# Designing a minibinder against an Endogonaceae nucleotide hydrolase

The target is oxidized purine nucleoside triphosphate hydrolase from Endogonaceae: MTEVRIASKKIFTLVLLHIEAQKKILLGFKKRGFGADRYNGFGGKVEAGETIEAAAYRELEEEAGITTDVLEKVGLLWFTFRGDTKGLEVHVFRAASYNGVPMESEEMKPQWFPTSEIPFSQMWADDHHWFPLFLSGKKFVGKFHFLEDQVTITGKVLDVVDELPEGFDIGIDSC

The starting binder has 79 residues: QNDSSEERRRQLMQRARALRRMIRRAQQRIYRVMQLYQEYRQNGGDGDELAELMEQLQRLFRRLRALRRMLREVMQQLQ

This is the structural model for those sequences.
Amino acid sequence: MTEVRIASKKIFTLVLLHIEAQKKILLGFKKRGFGADRYNGFGGKVEAGETIEAAAYRELEEEAGITTDVLEKVGLLWFTFRGDTKGLEVHVFRAASYNGVPMESEEMKPQWFPTSEIPFSQMWADDHHWFPLFLSGKKFVGKFHFLEDQVTITGKVLDVVDELPEGFDIGIDSC
Amino acid sequence: QNDSSEERRRQLMQRARALRRMIRRAQQRIYRVMQLYQEYRQNGGDGDELAELMEQLQRLFRRLRALRRMLREVMQQLQ
């Protein structure tokens, strides 16, 4: 039961392609690495020399083989894990359209889901809390604390906001 | 049928264009990360930062090889 202080953060992107008129969303089955064997949106770590938005566009193409002309910032999520000094700052984007044809990569296998059949039981445990906000067009800020098992959530804060903050401050947001 | 074959060919051509674009971007990214690596090294950069950049380069090279393989496979299907 030892909680450690968060000493650093890593910045990630997450893109959700939601075709509202067709009531479908594109998710990918993660084939390896962190979060393997779960469905998720498309994204990854923001790399040196790149903006958060550029990383979001890049990761969508790398993981699903498609592009989009516009990404909308819709959410900001903070993840912490018991026993880990790193916090994960995740910038959530919405894409409403795409160019190309989804294709499998080494990392992800894209699959369309009806929005009424989103496979939450095969996704990260936080997703069912905030996906309804995403689907209804709300902007949100969330904080989730997981146990070491990466399944059990023991702390949750989730708010609808008018404008997203630029990011999280470790000293303020890690308490 | 002619319409079904034309649609499949159209999809394969779209995939080939996407793969070519991704290959160019991977090559450009490799160049940029190599420049960052040189800058950090010349300016006394942190060893952990240099190691992260090297890992990024290794991932980019592996991805470039995978993309080239995928493009070759798509081009074979277009024959």
């Amino acid at each position: 039961m030892t909680e450690v202080r968060i000493a650093s953060k890593k910045i990630f992107t997450l893109v959700l392609l939601h075709i509202e008129a067709q009531k479908k969303i594109l998710l990918g089955f993660k084939k390896r690495g962190f979060g393997a064997d779960r469905y998720n949106g498309f994204g990854g770590k923001v790399e040196a020399g790149e903006t958060i938005e550029a990383a979001a566009y890049r990761e969508l193409e790398e993981e699903a083989g498609i592009t989009t002309d516009v990404l909308e910032k819709v959410g900001l999520l903070w993840f912490t894990f018991r026993g880990d000094t790193k916090g994960l700052e995740v910038h959530v984007f919405r894409a409403a359209s795409y160019n190309g044809v989804p294709m499998e990569s080494e990392e992800m296998k894209p699959q369309w889901f009806p929005t009424s059949e989103i496979p939450f039981s095969q996704m990260w445990a936080d997703d069912h809390h905030w996906f309804p906000l995403f689907l209804s067009g709300k902007k949100f800020v969330g904080k989730f604390h997981f146990l070491e098992d990466q399944v059990t959530i023991t702390g949750k804060v989730l708010d609808v906001v008018d404008e997203l903050p630029e990011g999280f401050d470790i000293g303020i947001d890690s308490c | 049928q002619n319409d079904s074959s034309e649609e499949r060919r159209r999809q394969l051509m779209q995939r080939a264009r996407a793969l070519r674009r991704m290959i160019r971007r991977a090559q450009q990214r490799i160049y940029r990360v190599m420049q960052l690596y040189q800058e950090y090294r010349q300016n006394g950069g942190d060893g952990d930062e240099l190691a992260e950049l090297m890992e990024q380069l290794q991932r980019l090279f592996r991805r470039l090889r995978a993309l080239r393989r995928m493009l070759r496979e798509v081009m074979q299907q277009l024959q």

The target site combines a helical surface (Arg58, Glu59, Glu61, Glu62) with loops including Glu47 to Gly49, Gly65 and Gly100 to Glu106. The binder meets it with two helices. Every structure and binding change here is a computer prediction, not an observation.

## Round 1

Problem: Estimate whether mutating binder arginine 8 to glutamate and alanine 18 to glutamine improves, impairs or maintains binding.

Solution: It likely improves binding, and both mutations are kept. On the first helix, Ala18 only grazes the target, whereas the longer, polar Gln18 hydrogen-bonds to the backbone of target Gly65 and Val101 and rests against Met103. Position 8 makes no lasting contact, so Gln18 is the more plausible cause.

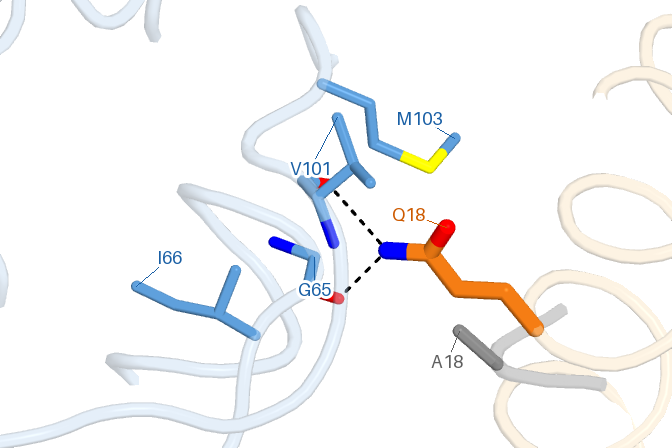
Alanine 18 to glutamine, with the old side chain gray, the new one orange, and target Gly65, Ile66, Val101 and Met103 blue. The close-ups each come from a single predicted structure, whose polar contacts are dashed; the description keeps to bonds found in a majority of the models.

## Round 2

Problem: Where does changing aspartate 3 to proline and arginine 63 to lysine land relative to the best design so far?

Solution: On par in predicted binding, so neither is kept. On the second helix, Lys63 forms a salt bridge with target Glu62, which Arg63 lies against, but brings no evident gain. Position 3 stays out of contact.

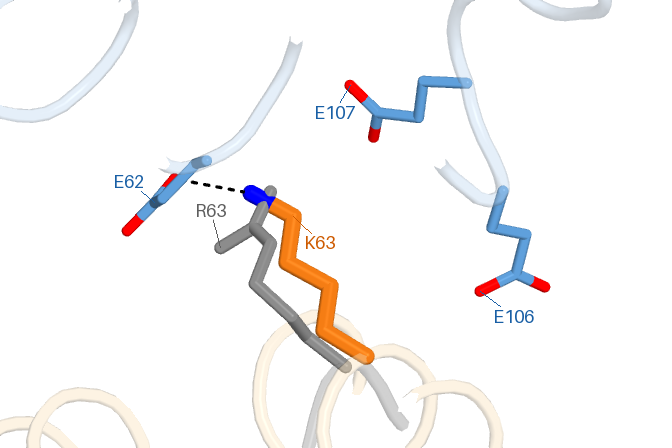
Arginine 63 to lysine, with target Glu62, Glu106 and Glu107.

## Round 3

Problem: Does changing leucine 36 to methionine and leucine 60 to glutamine affect binding at all?

Solution: Yes, it is predicted to strengthen it, and both are kept. Flexible Met36 settles against target Ala48, which leucine only brushes. Gln60 hydrogen-bonds to target Glu62, as leucine's side chain cannot. Either could account for the gain.

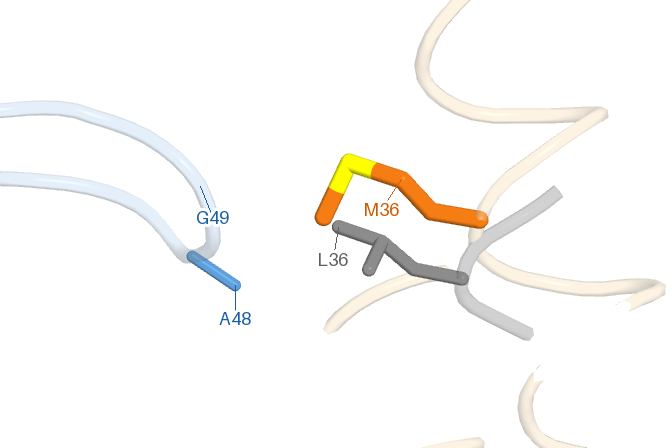
Leucine 36 to methionine, with target Ala48 and Gly49.

## Round 4

Problem: Estimate the effect on binding of glutamine 14 to glycine, arginine 29 to leucine and arginine 59 to serine.

Solution: They likely impair it and are discarded. Binder Arg29 lies along target Arg58 despite their shared charge, while Leu29 hardly reaches it. Ser59 loses a salt bridge to target Glu47. Gly14 gives up a faint touch on target Val101 and may loosen the helix. The causes cannot be separated.

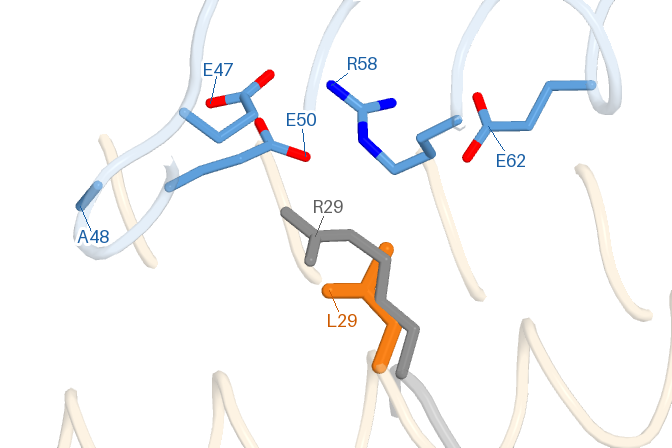
Arginine 29 to leucine, with target Glu47, Arg58 and Glu62.

## Round 5

Problem: Where does a variant with arginine 10 to alanine, arginine 15 to phenylalanine and valine 33 to threonine land?

Solution: Above the best design so far in predicted binding, so all three are kept. Arg15 touches target Met103, but Phe15 covers both Met103 and Val101, plausibly a better match for these nonpolar side chains. Positions 10 and 33 make no stable contact. Elsewhere, binder Gln56 gains a hydrogen bond to target Ala48's backbone, while binder Gln60 loses its bond to Glu62.

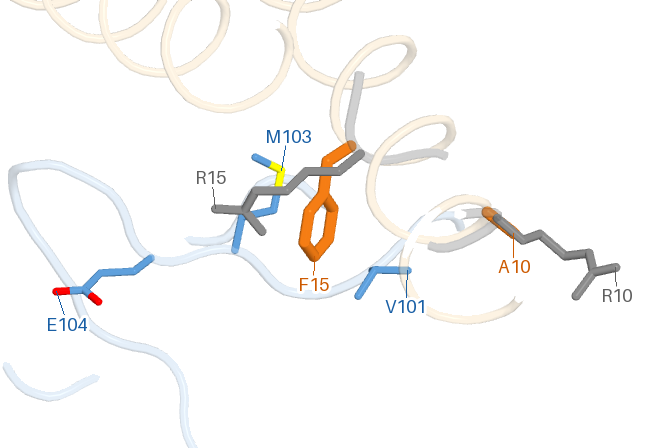
Arginine 15 to phenylalanine and arginine 10 to alanine, with target Val101, Met103 and Glu104.

## Round 6

Problem: Does changing arginine 59 to leucine and arginine 63 to phenylalanine do anything to binding?

Solution: Yes, it is predicted to weaken it greatly, and both are dropped. Leu59 loses a marginal contact with target Glu47. Phe63 still lies against target Glu62 but cannot balance its charge. Removing two positive charges near glutamates may be costly, and binder Phe15 and Gln18 also lose their hold on target Val101.

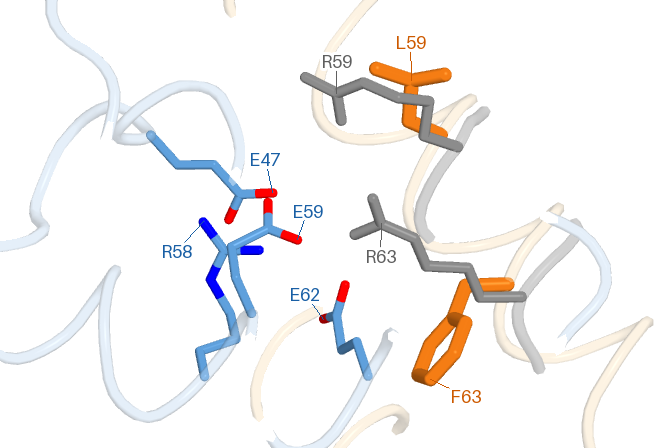
Arginine 63 to phenylalanine and arginine 59 to leucine, with target Glu47, Arg58, Glu59 and Glu62.

## Round 7

Problem: Estimate how binding responds to arginine 29 to histidine, glutamine 56 to glutamate and methionine 70 to phenylalanine.

Solution: It likely suffers, so none is kept. His29 hydrogen-bonds to target Glu47 but forfeits arginine's salt bridges to Glu61 and Glu62. Glu56 loses the bond to target Ala48's backbone and puts negative charge beside Glu47. Phe70, like methionine, only skims the target. Poorer charge matching is a reasonable explanation.

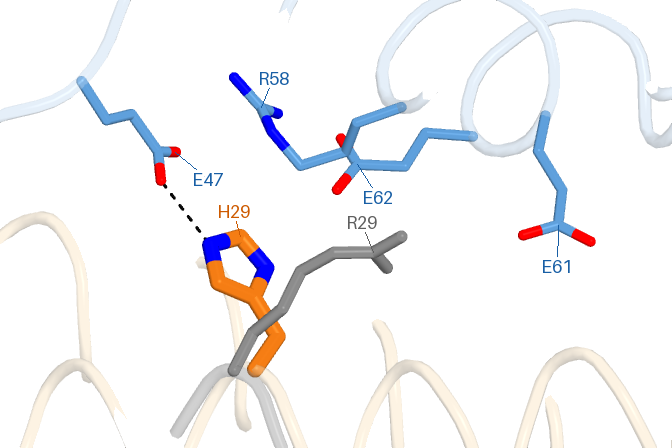
Arginine 29 to histidine, with target Glu47, Arg58, Glu61 and Glu62.

## Round 8

Problem: Where does changing glutamine 11 to leucine and arginine 63 to lysine place the binder?

Solution: Above the best design so far in predicted binding, and both are kept. Leu11 makes nonpolar contact with target Val101, which glutamine scarcely reaches. Lys63 adds a salt bridge to target Glu62, though near the positive Arg58. Round 2 showed no gain with lysine, which points toward Leu11, although the surrounding design has since changed.

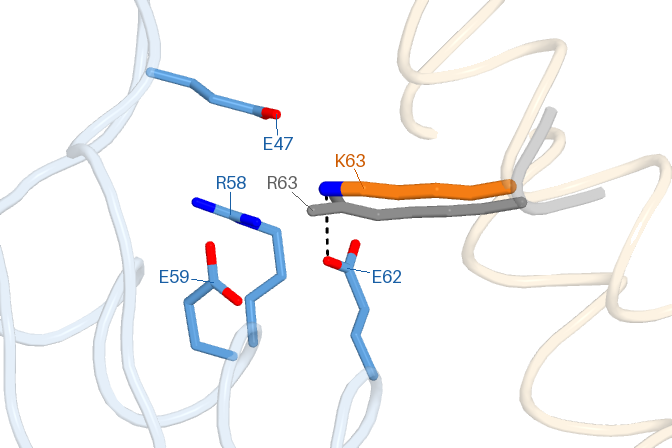
Arginine 63 to lysine, with target Glu47, Arg58, Glu59 and Glu62.

## Round 9

Problem: Does changing leucine 19 to phenylalanine and methionine 36 to valine alter binding?

Solution: Yes, it is predicted to weaken it, so both are rejected. Phe19 meets target Met103 just as leucine does. The shorter Val36 loses methionine's contacts with target Ala48 and Gly49, suggesting that reach matters here.

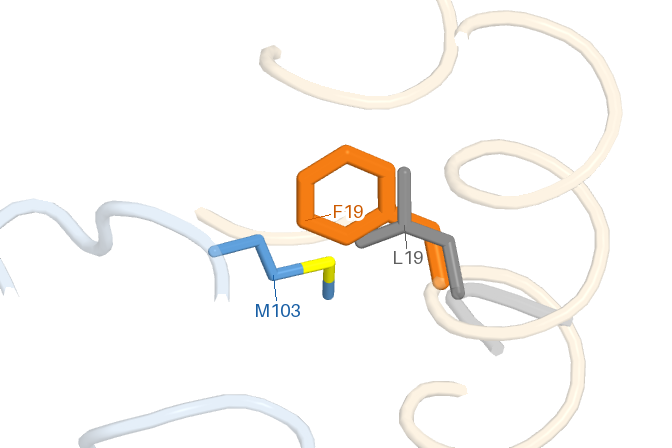
Leucine 19 to phenylalanine, with target Met103.

## Round 10

Problem: Estimate the effect on binding of glutamine 42 to alanine and glutamate 49 to methionine.

Solution: They likely maintain it and are not adopted. Neither binder position holds a target contact before or after.

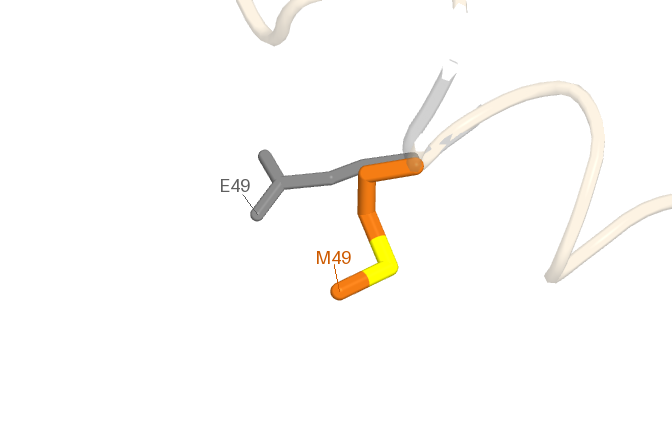
Glutamate 49 to methionine, with no target residue close enough to draw.

## Round 11

Problem: Where does a variant with methionine 22 to arginine and methionine 70 to tyrosine land?

Solution: Far below the best design so far in predicted binding, so it is discarded. Met22 nestles among target Glu61, Glu62, Gly65 and Met103. Arg22 hydrogen-bonds to the backbone of both glutamates but loses Met103. Tyr70 also leaves target Met103, bonding to Glu106's backbone. The new hydrogen bonds apparently cannot replace the lost nonpolar packing.

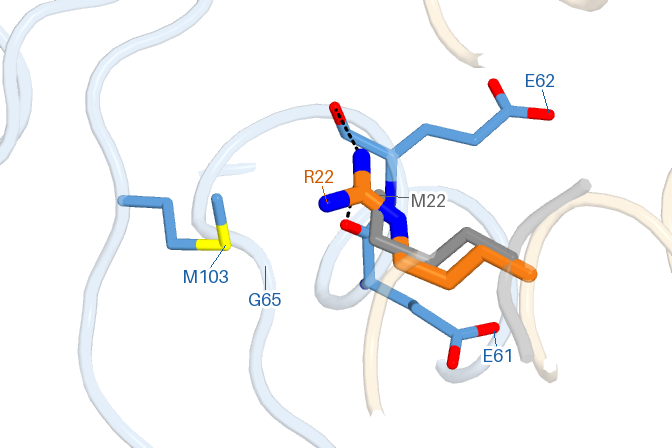
Methionine 22 to arginine, with target Glu61, Glu62, Gly65 and Met103.

## Round 12

Problem: Does changing glutamine 42 to alanine and arginine 59 to glutamate affect binding at all?

Solution: Not really, it is predicted to be neutral, and neither is kept. Both positions lack stable target contacts in this design. Tolerating a charge reversal at 59 suggests that Phe63 was the larger problem in round 6.

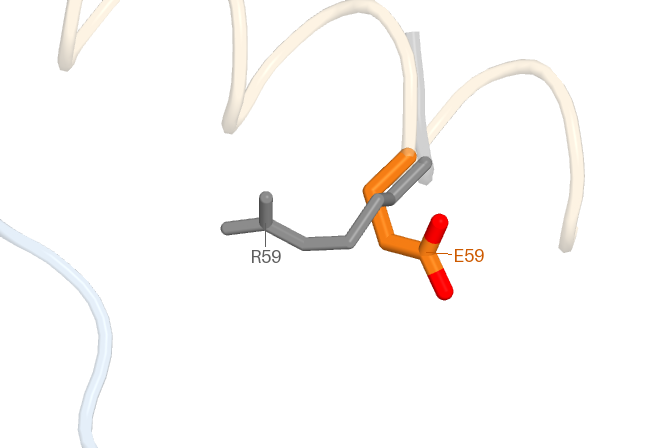
Arginine 59 to glutamate, with no target residue within drawing range.

## Round 13

Problem: Estimate how binding responds to glutamate 39 to glutamine, glutamate 49 to methionine and alanine 51 to glutamine.

Solution: It likely holds steady, and none is kept. Two negative charges disappear, but none of these binder positions engages the target.

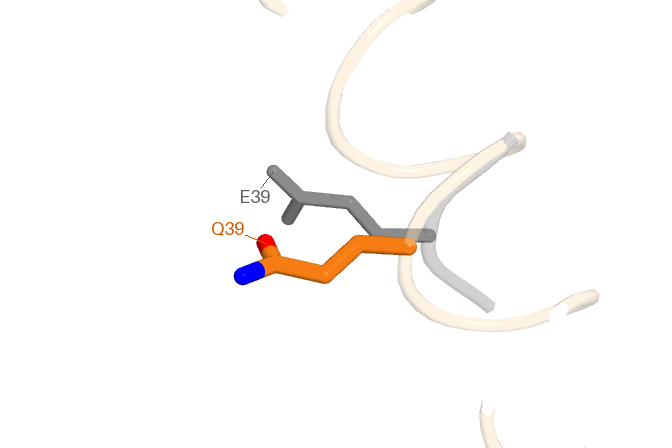
Glutamate 39 to glutamine, with no target residue near enough to show.

## Round 14

Problem: Where does changing arginine 32 to glutamine and aspartate 48 to glutamate leave the binder?

Solution: Level with the best design so far in predicted binding, so neither is kept. Both lack lasting target contacts. Binder Gln60 loses the hydrogen bond to target Glu47 that it gained in round 8, at no apparent cost.

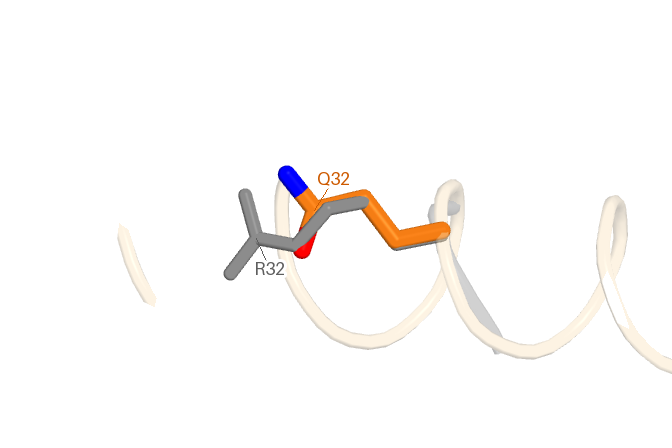
Arginine 32 to glutamine, with no target residue close enough to draw.

## Round 15

Problem: Does changing aspartate 3 to proline and alanine 26 to serine do anything to binding?

Solution: Not really, according to the prediction, and both are set aside. Neither the old nor the new side chains make sustained contact with the target.

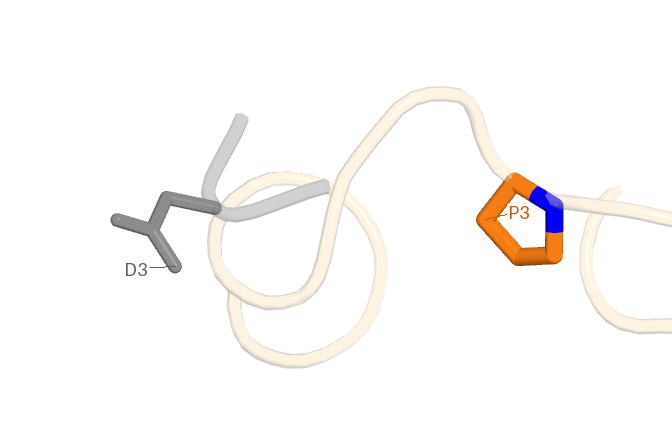
Aspartate 3 to proline, with the old binder overlaid on the new pose and no target residue in range.

## Round 16

Problem: Estimate the effect on binding of glutamate 39 to glutamine and arginine 68 to glutamine.

Solution: They likely maintain it and are not kept. Each removes a charge that has no regular partner on the target.

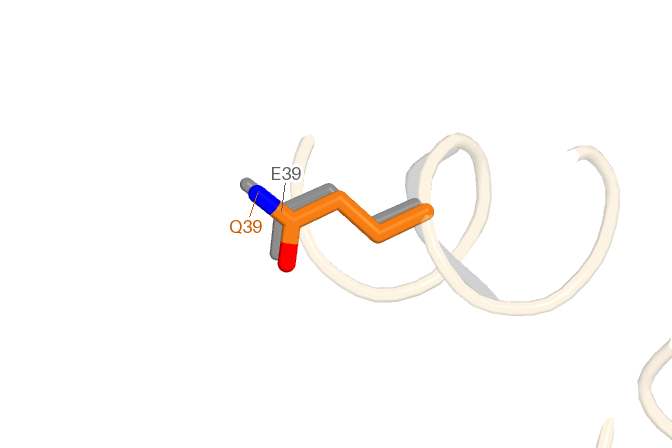
Glutamate 39 to glutamine, with no target residue near enough to show.

## What this target wants

The best design combines the mutations of rounds 1, 3, 5 and 8: QNDSSEEERALLMQFARQLRRMIRRAQQRIYRTMQMYQEYRQNGGDGDELAELMEQLQRQFRKLRALRRMLREVMQQLQ

Its predicted binding is far better than the start's, and its interface is modelled with confidence.

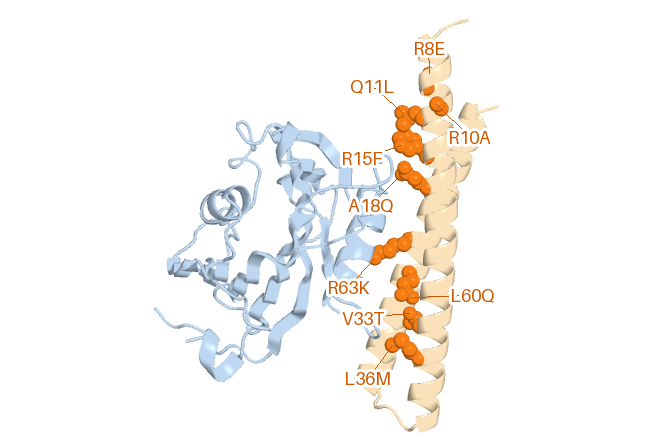
The final complex, with the target pale blue, the binder pale orange and side chains that differ from the start as orange spheres.

Since the mutations came in groups, individual roles remain inferences. The predictions favor nonpolar cover for target Val101 and Met103, supplied by binder Leu11, Phe15, Leu19, Met22 and Met70. They also favor glutamines at binder positions 18 and 56 that bond to exposed backbone, and a long, flexible residue at 36 that reaches target Ala48 and Gly49.

Positive side chains suit the target's glutamates: binder Arg21 and Arg25 pair with Glu61, Arg29 and Lys63 with Glu62, and Arg69 with Glu106.

The predictions argue against removing the charge at binder positions 29 or 63, adding charge at 22 or 56, shortening 36, or placing an aromatic ring at 70. Changes at noncontacting positions such as 3, 39, 42 and 49 make little predicted difference.